A valine on a loop of bacterial N-formylglutamate amidohydrolase offers a binder both a hydrophobic side chain to pack against and a backbone to hydrogen-bond with. Here a nanobody that covers this loop and its surroundings is edited round by round, each variant being compared with the best design so far, the parent sequence. All structures are computed, and each change in binding reflects how a model rates the predicted interface, with nothing measured.

Target sequence: MLLHIPHSRTLMPIQYKSLPDLHLARHTDWFTDDLFMIEGAEHFVFPYSRFYADMERLANDPLEAQGMGIFYTQTPWGVTYRDKILPEYEDVMKLHQKWHENLKHATEQQLKDNGYAVLVDCHSFSHHQVTQPESELPDINIGTNAVGTSSALVELITHGFESQGYSVAVDRPYQYAIAPIVDDAFETVMIEINKRCYLTEDFQRSGNYSDTKQAIQRVMKLLLAYEQDHRGYQYL

Starting nanobody, numbered sequentially along the chain: QVQLQESGGGLVQAGGSLRLSCAASGNLYGIDLLGWYRQAPGKEREFVAGIDGVSTFYADSVKGRFTISRDNAKNTVYLQMNSLKPEDTAVYYCAAYSDSLSAIYWGQGTQVTVSS

A model of the two together, with the target as the first chain:
């Protein structure tokens, strides 16, 4: 099983004095690199802030023109904090290329070794979206890829969270799961945890953090077992 | 897909007030921010104000003069512009931003002209 965790860290190779602390904090998937990590999976945890390089963005992303593509220059809240300096831009683009090459290679290697692979795209989201009232937002959003996300996988994750008292929505509010282009089929799914489940308003671990982490870990164990049940019985 | 239609632009004297409206139709699902940008002749499009589900955001140049608000029942966002200055003269665009859809949606724009 592969975990893609692109937005959990805040490290900056270069300090951007005009970048507001609040914008950084709101646009970070705090602690997803702790909540989702499990023994038996290969982890792709991006070490830098998405404000340095955004691994979720792809080439020719429509948001590139707005300064929110692979190479951020502007926050979603209208602050320009960075100039496009060619040596730095080239470094970010090389880092992005290497990241996606490594994810593709790891997917291919698991398919080669096991005949089957599951990629989990791990994120968190907040009640800060336009959707109202906040009670209409789920605790868990499952994001699907029409080619790579089976109904059986969605049902497993849904039951895994609902049995623990979490509300679940599929492709609500967010769609999509990252999928490297490989020759063989594999399964991919996005799991988004609502930040209200585990964060305070000042982006610290809430009193519910341990319970939320335990709930996520139970579902991640179900996903490992699901993947094992699909290994080795195809064309051996 | 979200569709955006602005109204309320026009000519106003310096120190005056104007209210812009943006009617959002279609699917707002996955939209993180509704807001306003502006573009003066020969300048880049710049952020003015935005609203999400819980907070409002303002460019420094408009703080204390402009107020963004939202009517959820009508899916309409308003920009109340007070104490207008000639440097506020621009085409004002309504915008909808989505992180996960990797998209920004634009209205057609409305002209605001502030005479000295």

Round 1 makes Gly30Leu+Ile31Leu in CDR1. Gly30 grazes target Pro173 and Tyr174, while Ile31 packs against that valine, Val130, and hydrogen-bonds with it backbone to backbone. Predicted binding is far weaker, and no reliable pose emerges. Replacing glycine may restrict the loop, or leucine's different branching may fit the valine badly.

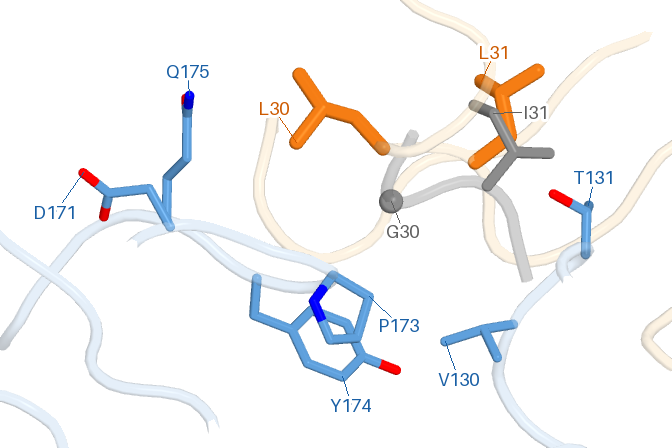
Gly30Leu+Ile31Leu near target Val130, Pro173 and Tyr174, with old side chains gray, new ones orange and target residues blue. In every panel, a dashed line is a polar contact in that particular model; the description keeps to bonds found in a majority of the models.

Round 2 tries Leu34Gln+Val54Thr. Leu34 in CDR1 also rests on target Val130, and Val54 in CDR2 lies against target His128. The modelled interface deteriorates sharply, leaving the nanobody's placement uncertain. Both edits put polar groups into hydrophobic contacts, a plausible cost, though their shares cannot be separated.

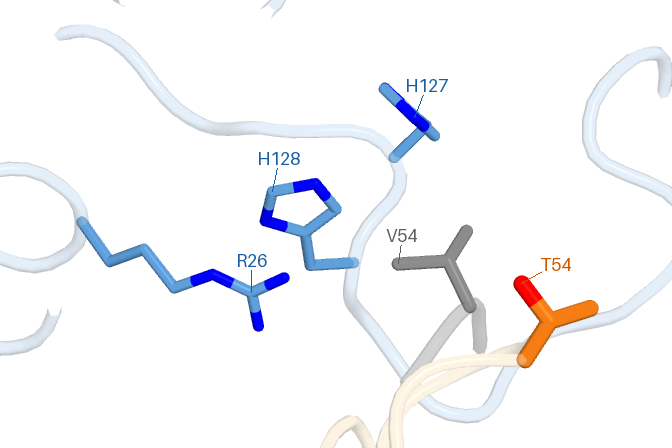
Val54Thr, overlaid on the parent pose, beside target Arg26, His127 and His128.

Round 3 brings Gly53Ser to CDR2, where the glycine forms a backbone hydrogen bond with target His128. The variant is a better predicted binder and becomes the parent sequence. Serine keeps that bond, adds another to the histidine's backbone and packs against it, while binder Tyr29 gains a bond to the backbone of target Glu136. A small hydroxyl side chain seems well suited to this exposed backbone.

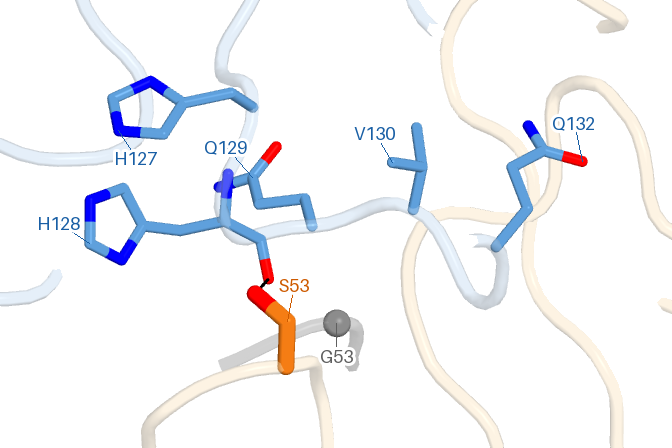
Gly53Ser beside target His128, Gln129 and Val130.

Round 4 combines Phe57His+Ser102Arg. Phe57 in CDR2 leans on target Trp77, and Ser102 in CDR3 hydrogen-bonds to target Arg57 and Asp61. The pair is expected to reduce affinity greatly, and the model finds no convincing pose. Histidine offers the tryptophan less hydrophobic surface, and the long new arginine may crowd or repel the target's own.

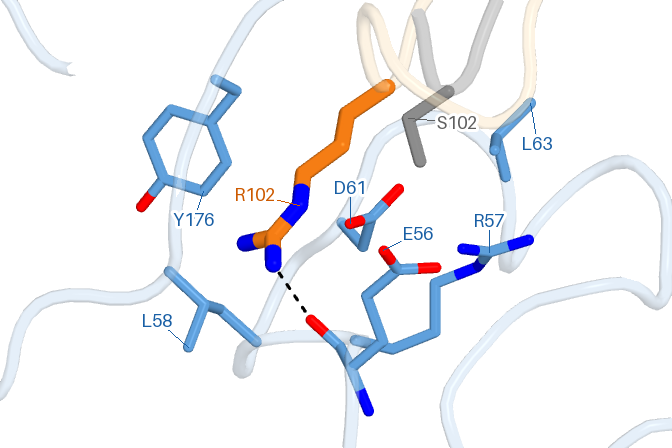
Ser102Arg near target Glu56, Arg57 and Asp61.

Round 5 makes Tyr29Trp+Ser100Gly. Besides its bond to Glu136, Tyr29 packs against target Arg172 and Pro173, while Ser100 in CDR3 touches target Tyr174. The modelled interface improves, and both edits carry forward. Trp29 gives up the hydrogen bond but spreads across Glu136, Leu137, Arg172 and Pro173, and Gly100 only brushes Tyr174. The broader ring could be responsible, as could a more flexible CDR3.

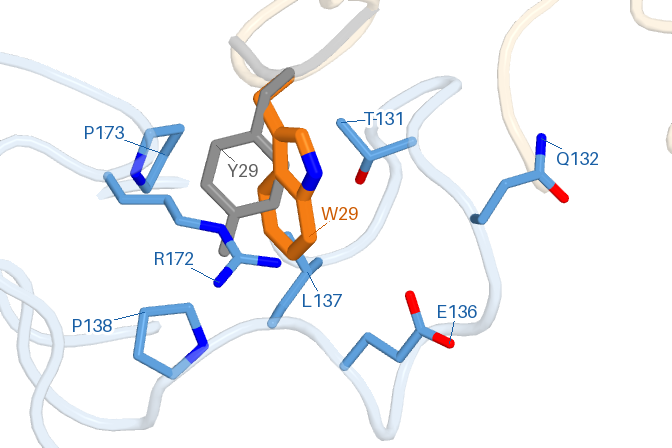
Tyr29Trp among target Glu136, Leu137, Arg172 and Pro173.

Round 6 tests Asp52His alone. This CDR2 aspartate forms a salt bridge with target Arg26 and contacts target His128. The result is a much poorer predicted binder with no dependable pose. Histidine is bulkier and has no negative charge, so the loss of the salt bridge is a likely cause.

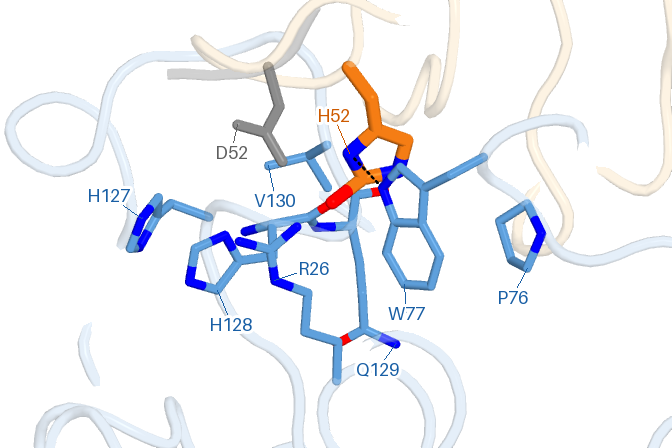
Asp52His near target Arg26, Trp77 and His128.

Round 7 pairs Ser55Gly+Phe57Tyr in CDR2. Ser55 only just reaches target Arg26, while Phe57 lies against both Arg26 and Trp77. Predicted binding is stronger, making this the parent sequence. Gly55 has no lasting contact, but Tyr57 keeps the packing on Trp77 and hydrogen-bonds to Arg26, which plausibly helps, although the edits are not tested apart.

Nearby contacts shift too. Binder Asp32 gains a bond to target Gln129 and packing on Tyr174, and binder Asp52 bonds to Trp77. Binder Leu33 leaves Trp77, and Ser53 loses its backbone-to-backbone bond with His128.

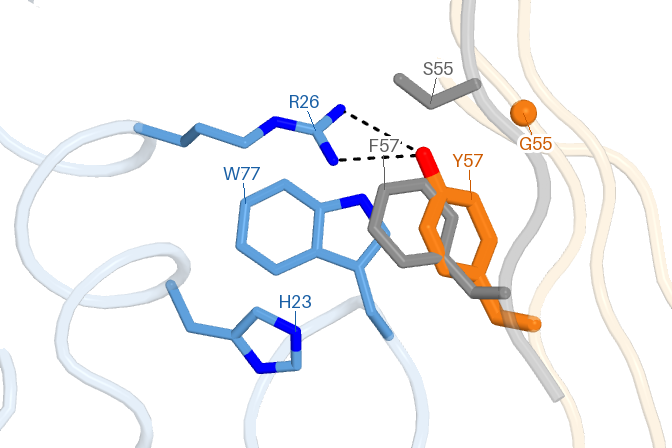
Ser55Gly+Phe57Tyr near target His23, Arg26 and Trp77.

Round 8 tries Asp52Ser+Tyr97His. Asp52 now engages target Arg26 and Trp77, and Tyr97 in CDR3 covers a hydrophobic patch formed by target Leu63, Met68 and Pro76. These edits are expected to hurt badly, and the pose becomes uncertain. Serine cannot make the salt bridge, and histidine is a smaller, more polar cover for the patch, so either could account for the drop.

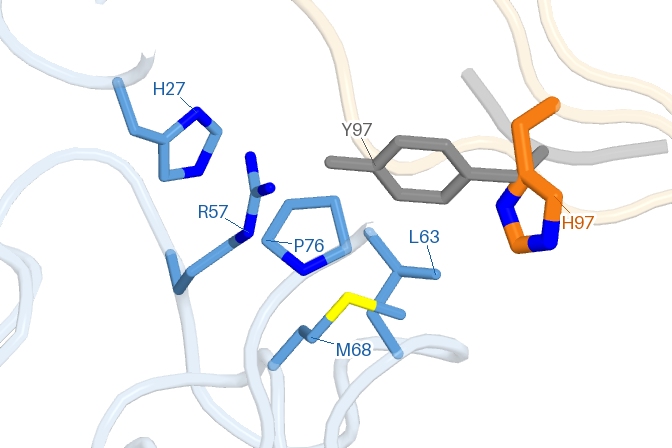
Tyr97His, overlaid on the parent pose, facing target Leu63, Met68 and Pro76.

Round 9 is the reversion Trp29Tyr. The tryptophan spans target Gln132, Glu136, Leu137, Arg172 and Pro173. Predicted binding is essentially unchanged, and the parent sequence keeps Trp29. Tyrosine retains only Gln132 and Arg172, while binder Asp32 loses its packing on Tyr174 and Ser102 its bond to target Arg57. More contacts therefore need not mean a better prediction, and the gain in round 5 may owe something to Ser100Gly.

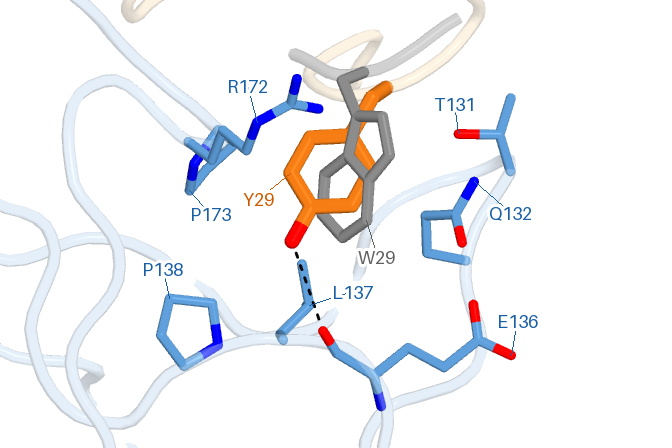
Trp29Tyr among target Gln132, Glu136, Leu137, Arg172 and Pro173.

Round 10 makes Ile31Ser, at the residue that holds target Val130 through both side chain and backbone. The edit is expected to reduce affinity severely, and no trustworthy pose remains. Serine could in principle keep the backbone bond, which suggests that the isoleucine side chain matters. Given round 1, its shape may count as well as its hydrophobicity.

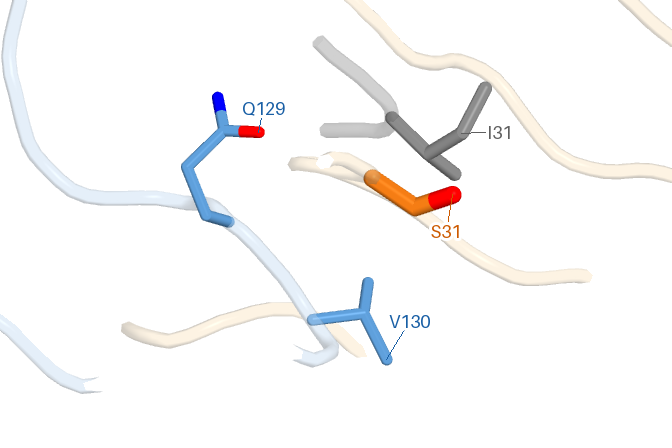
Ile31Ser, overlaid on the parent pose, beside target Gln129 and Val130.

Round 11 combines Leu34Ser+Ser53His, whose original residues pack against target Val130 and His128 respectively. This variant is a poorer predicted binder. Ser34 makes no stable contact, and His53 rests on target Pro133 instead of His128. Binder Ile31 loses its backbone bond to Val130, and Trp29 slips off Leu137 and Pro173. Together the edits appear to loosen the hold on the valine's loop.

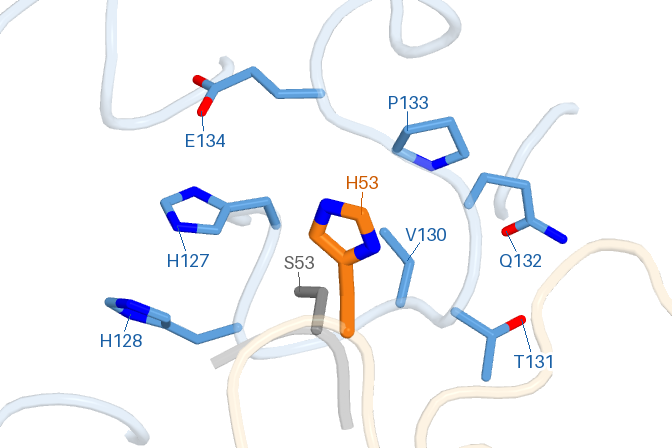
Ser53His near target His128, Val130 and Pro133.

Round 12 tests Tyr97Phe, removing just the hydroxyl from the ring that covers target Leu63, Met68 and Pro76. The modelled interface deteriorates drastically, with no settled pose. The contacts do not explain this, since phenylalanine should suit such a patch and the hydroxyl shows no hydrogen bond to the target.

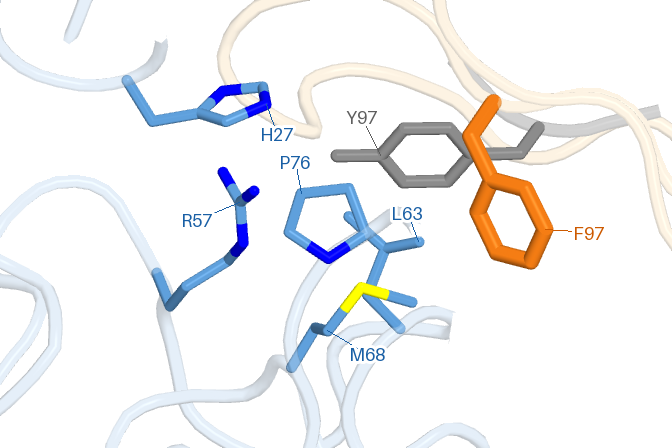
Tyr97Phe near target His27, Leu63, Met68 and Pro76.

Round 13 makes Tyr57Asp+Asp99Gln. Tyr57 bonds to target Arg26 and packs on Trp77. Asp99 in CDR3 forms salt bridges with target Arg50 and Arg57, bonds to the latter through the backbone and touches His27, though it lies near the like-charged Glu56. Predicted binding is much weaker, and the nanobody cannot be placed reliably. Losing the ring, the salt bridges or both probably outweighs any relief from repulsion by Glu56.

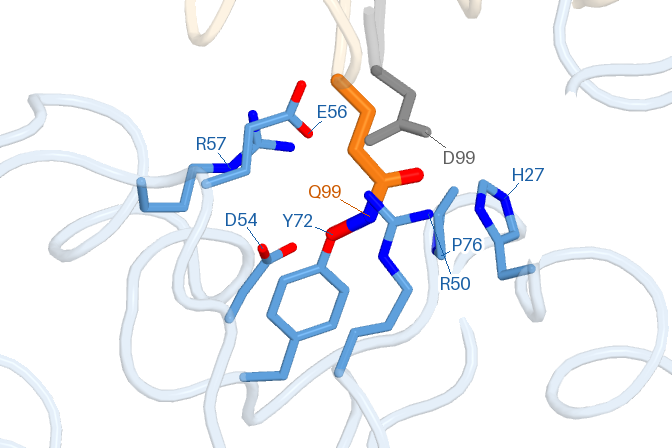
Asp99Gln among target His27, Arg50, Glu56 and Arg57.

Round 14 tries Gly30Asn+Ile31Thr. Gly30 skims target Gln129, Pro173 and Tyr174, and Ile31 sits on Val130. The edits are expected to hurt greatly, again leaving the pose in doubt. Threonine branches like isoleucine but is shorter and polar, so it may cover the valine poorly. Replacing the glycine could also contribute.

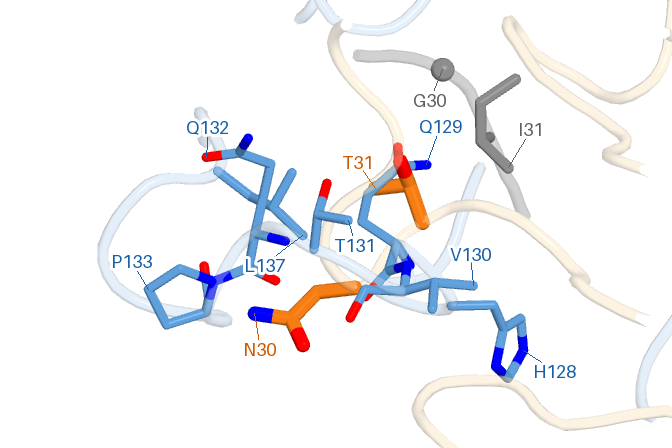
Gly30Asn+Ile31Thr, overlaid on the parent pose, near target Gln129, Val130 and Thr131.

Round 15 introduces Tyr97Glu+Ser102Asp. Tyr97 lies on the target's Leu63 patch, and Ser102 packs against target Arg57 while bonding to it and Asp61. The outcome is a far poorer predicted binder without a credible pose. Glutamate would put a charge on a hydrophobic surface, and aspartate, though it could pair with the arginine, may be repelled by Asp61.

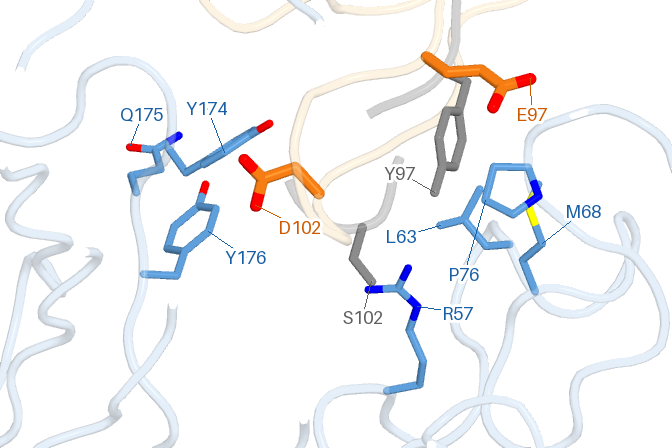
Tyr97Glu+Ser102Asp, overlaid on the parent pose, near target Arg57, Leu63, Met68 and Pro76.

Round 16 pairs Gly30Arg+Ser102Asn, changing the glycine that brushes target Gln129, Pro173 and Tyr174 and the serine that links target Arg57 and Asp61. Predicted binding falls steeply. Arg30 does bond to target Gln175, which binder Leu101 now touches, and Asn102 keeps a bond to Arg57 while packing on it and Glu56. However, the bond to Asp61 disappears, Trp29 leaves Glu136 and Leu137, and Ile31 loses its backbone bond to Val130. The new contacts seem to come at the expense of more useful ones.

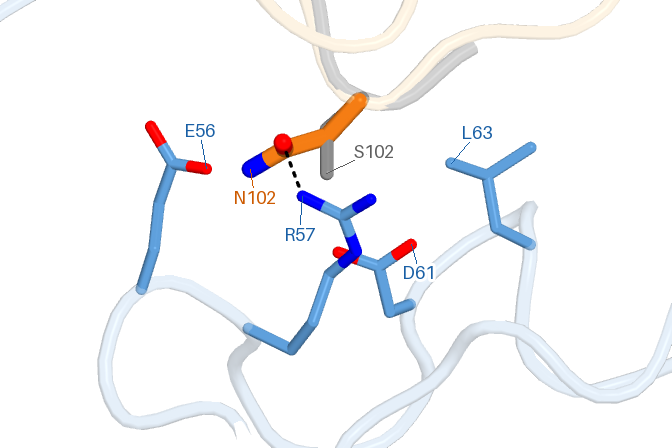
Ser102Asn among target Glu56, Arg57, Asp61 and Leu63.

The best design is the one from round 7, carrying Tyr29Trp+Gly53Ser+Ser55Gly+Phe57Tyr+Ser100Gly. It is a far better predicted binder than the starting nanobody, and its interface is modelled with confidence.

Final sequence: QVQLQESGGGLVQAGGSLRLSCAASGNLWGIDLLGWYRQAPGKEREFVAGIDSVGTYYADSVKGRFTISRDNAKNTVYLQMNSLKPEDTAVYYCAAYSDGLSAIYWGQGTQVTVSS

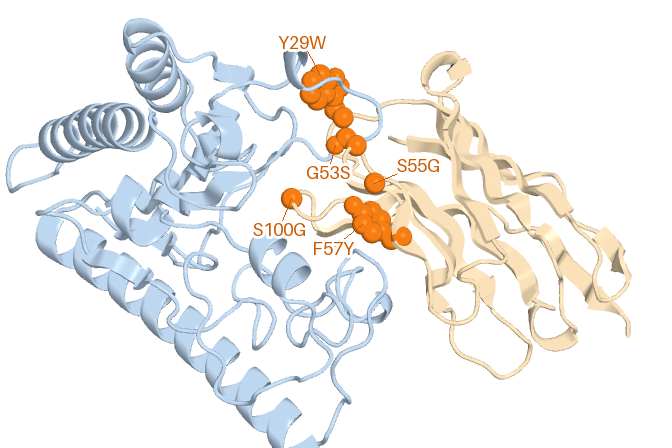
The whole final complex, with the target pale blue, the nanobody pale orange and side chains that differ from the start as orange spheres.

Against this target, the predictions favor hydrophobic cover for Val130 from binder Ile31 and Leu34, with the backbone bond of Ile31 intact. They favor acidic residues facing the target's arginines: binder Asp52 at Arg26, and Asp99 at Arg50 and Arg57. Aromatic rings suit the remaining broad surfaces, with tyrosine at binder position 57 on Trp77, tyrosine specifically at 97 on Leu63, Met68 and Pro76, and either tryptophan or tyrosine at 29 by Arg172. Small residues fit between these anchors, namely serine at 53 against His128, serine at 102 between target Arg57 and Asp61, and glycine at 30, 55 and 100.

The predictions argue against polar replacements around Val130, neutralizing the salt-bridging aspartates, and larger side chains at 30 or 102. The evidence is firmest at binder positions 31, 52, 53 and 97, where single edits change the predicted binding, while the preferences at 30, 34, 55, 57, 99, 100 and 102 rest on paired edits.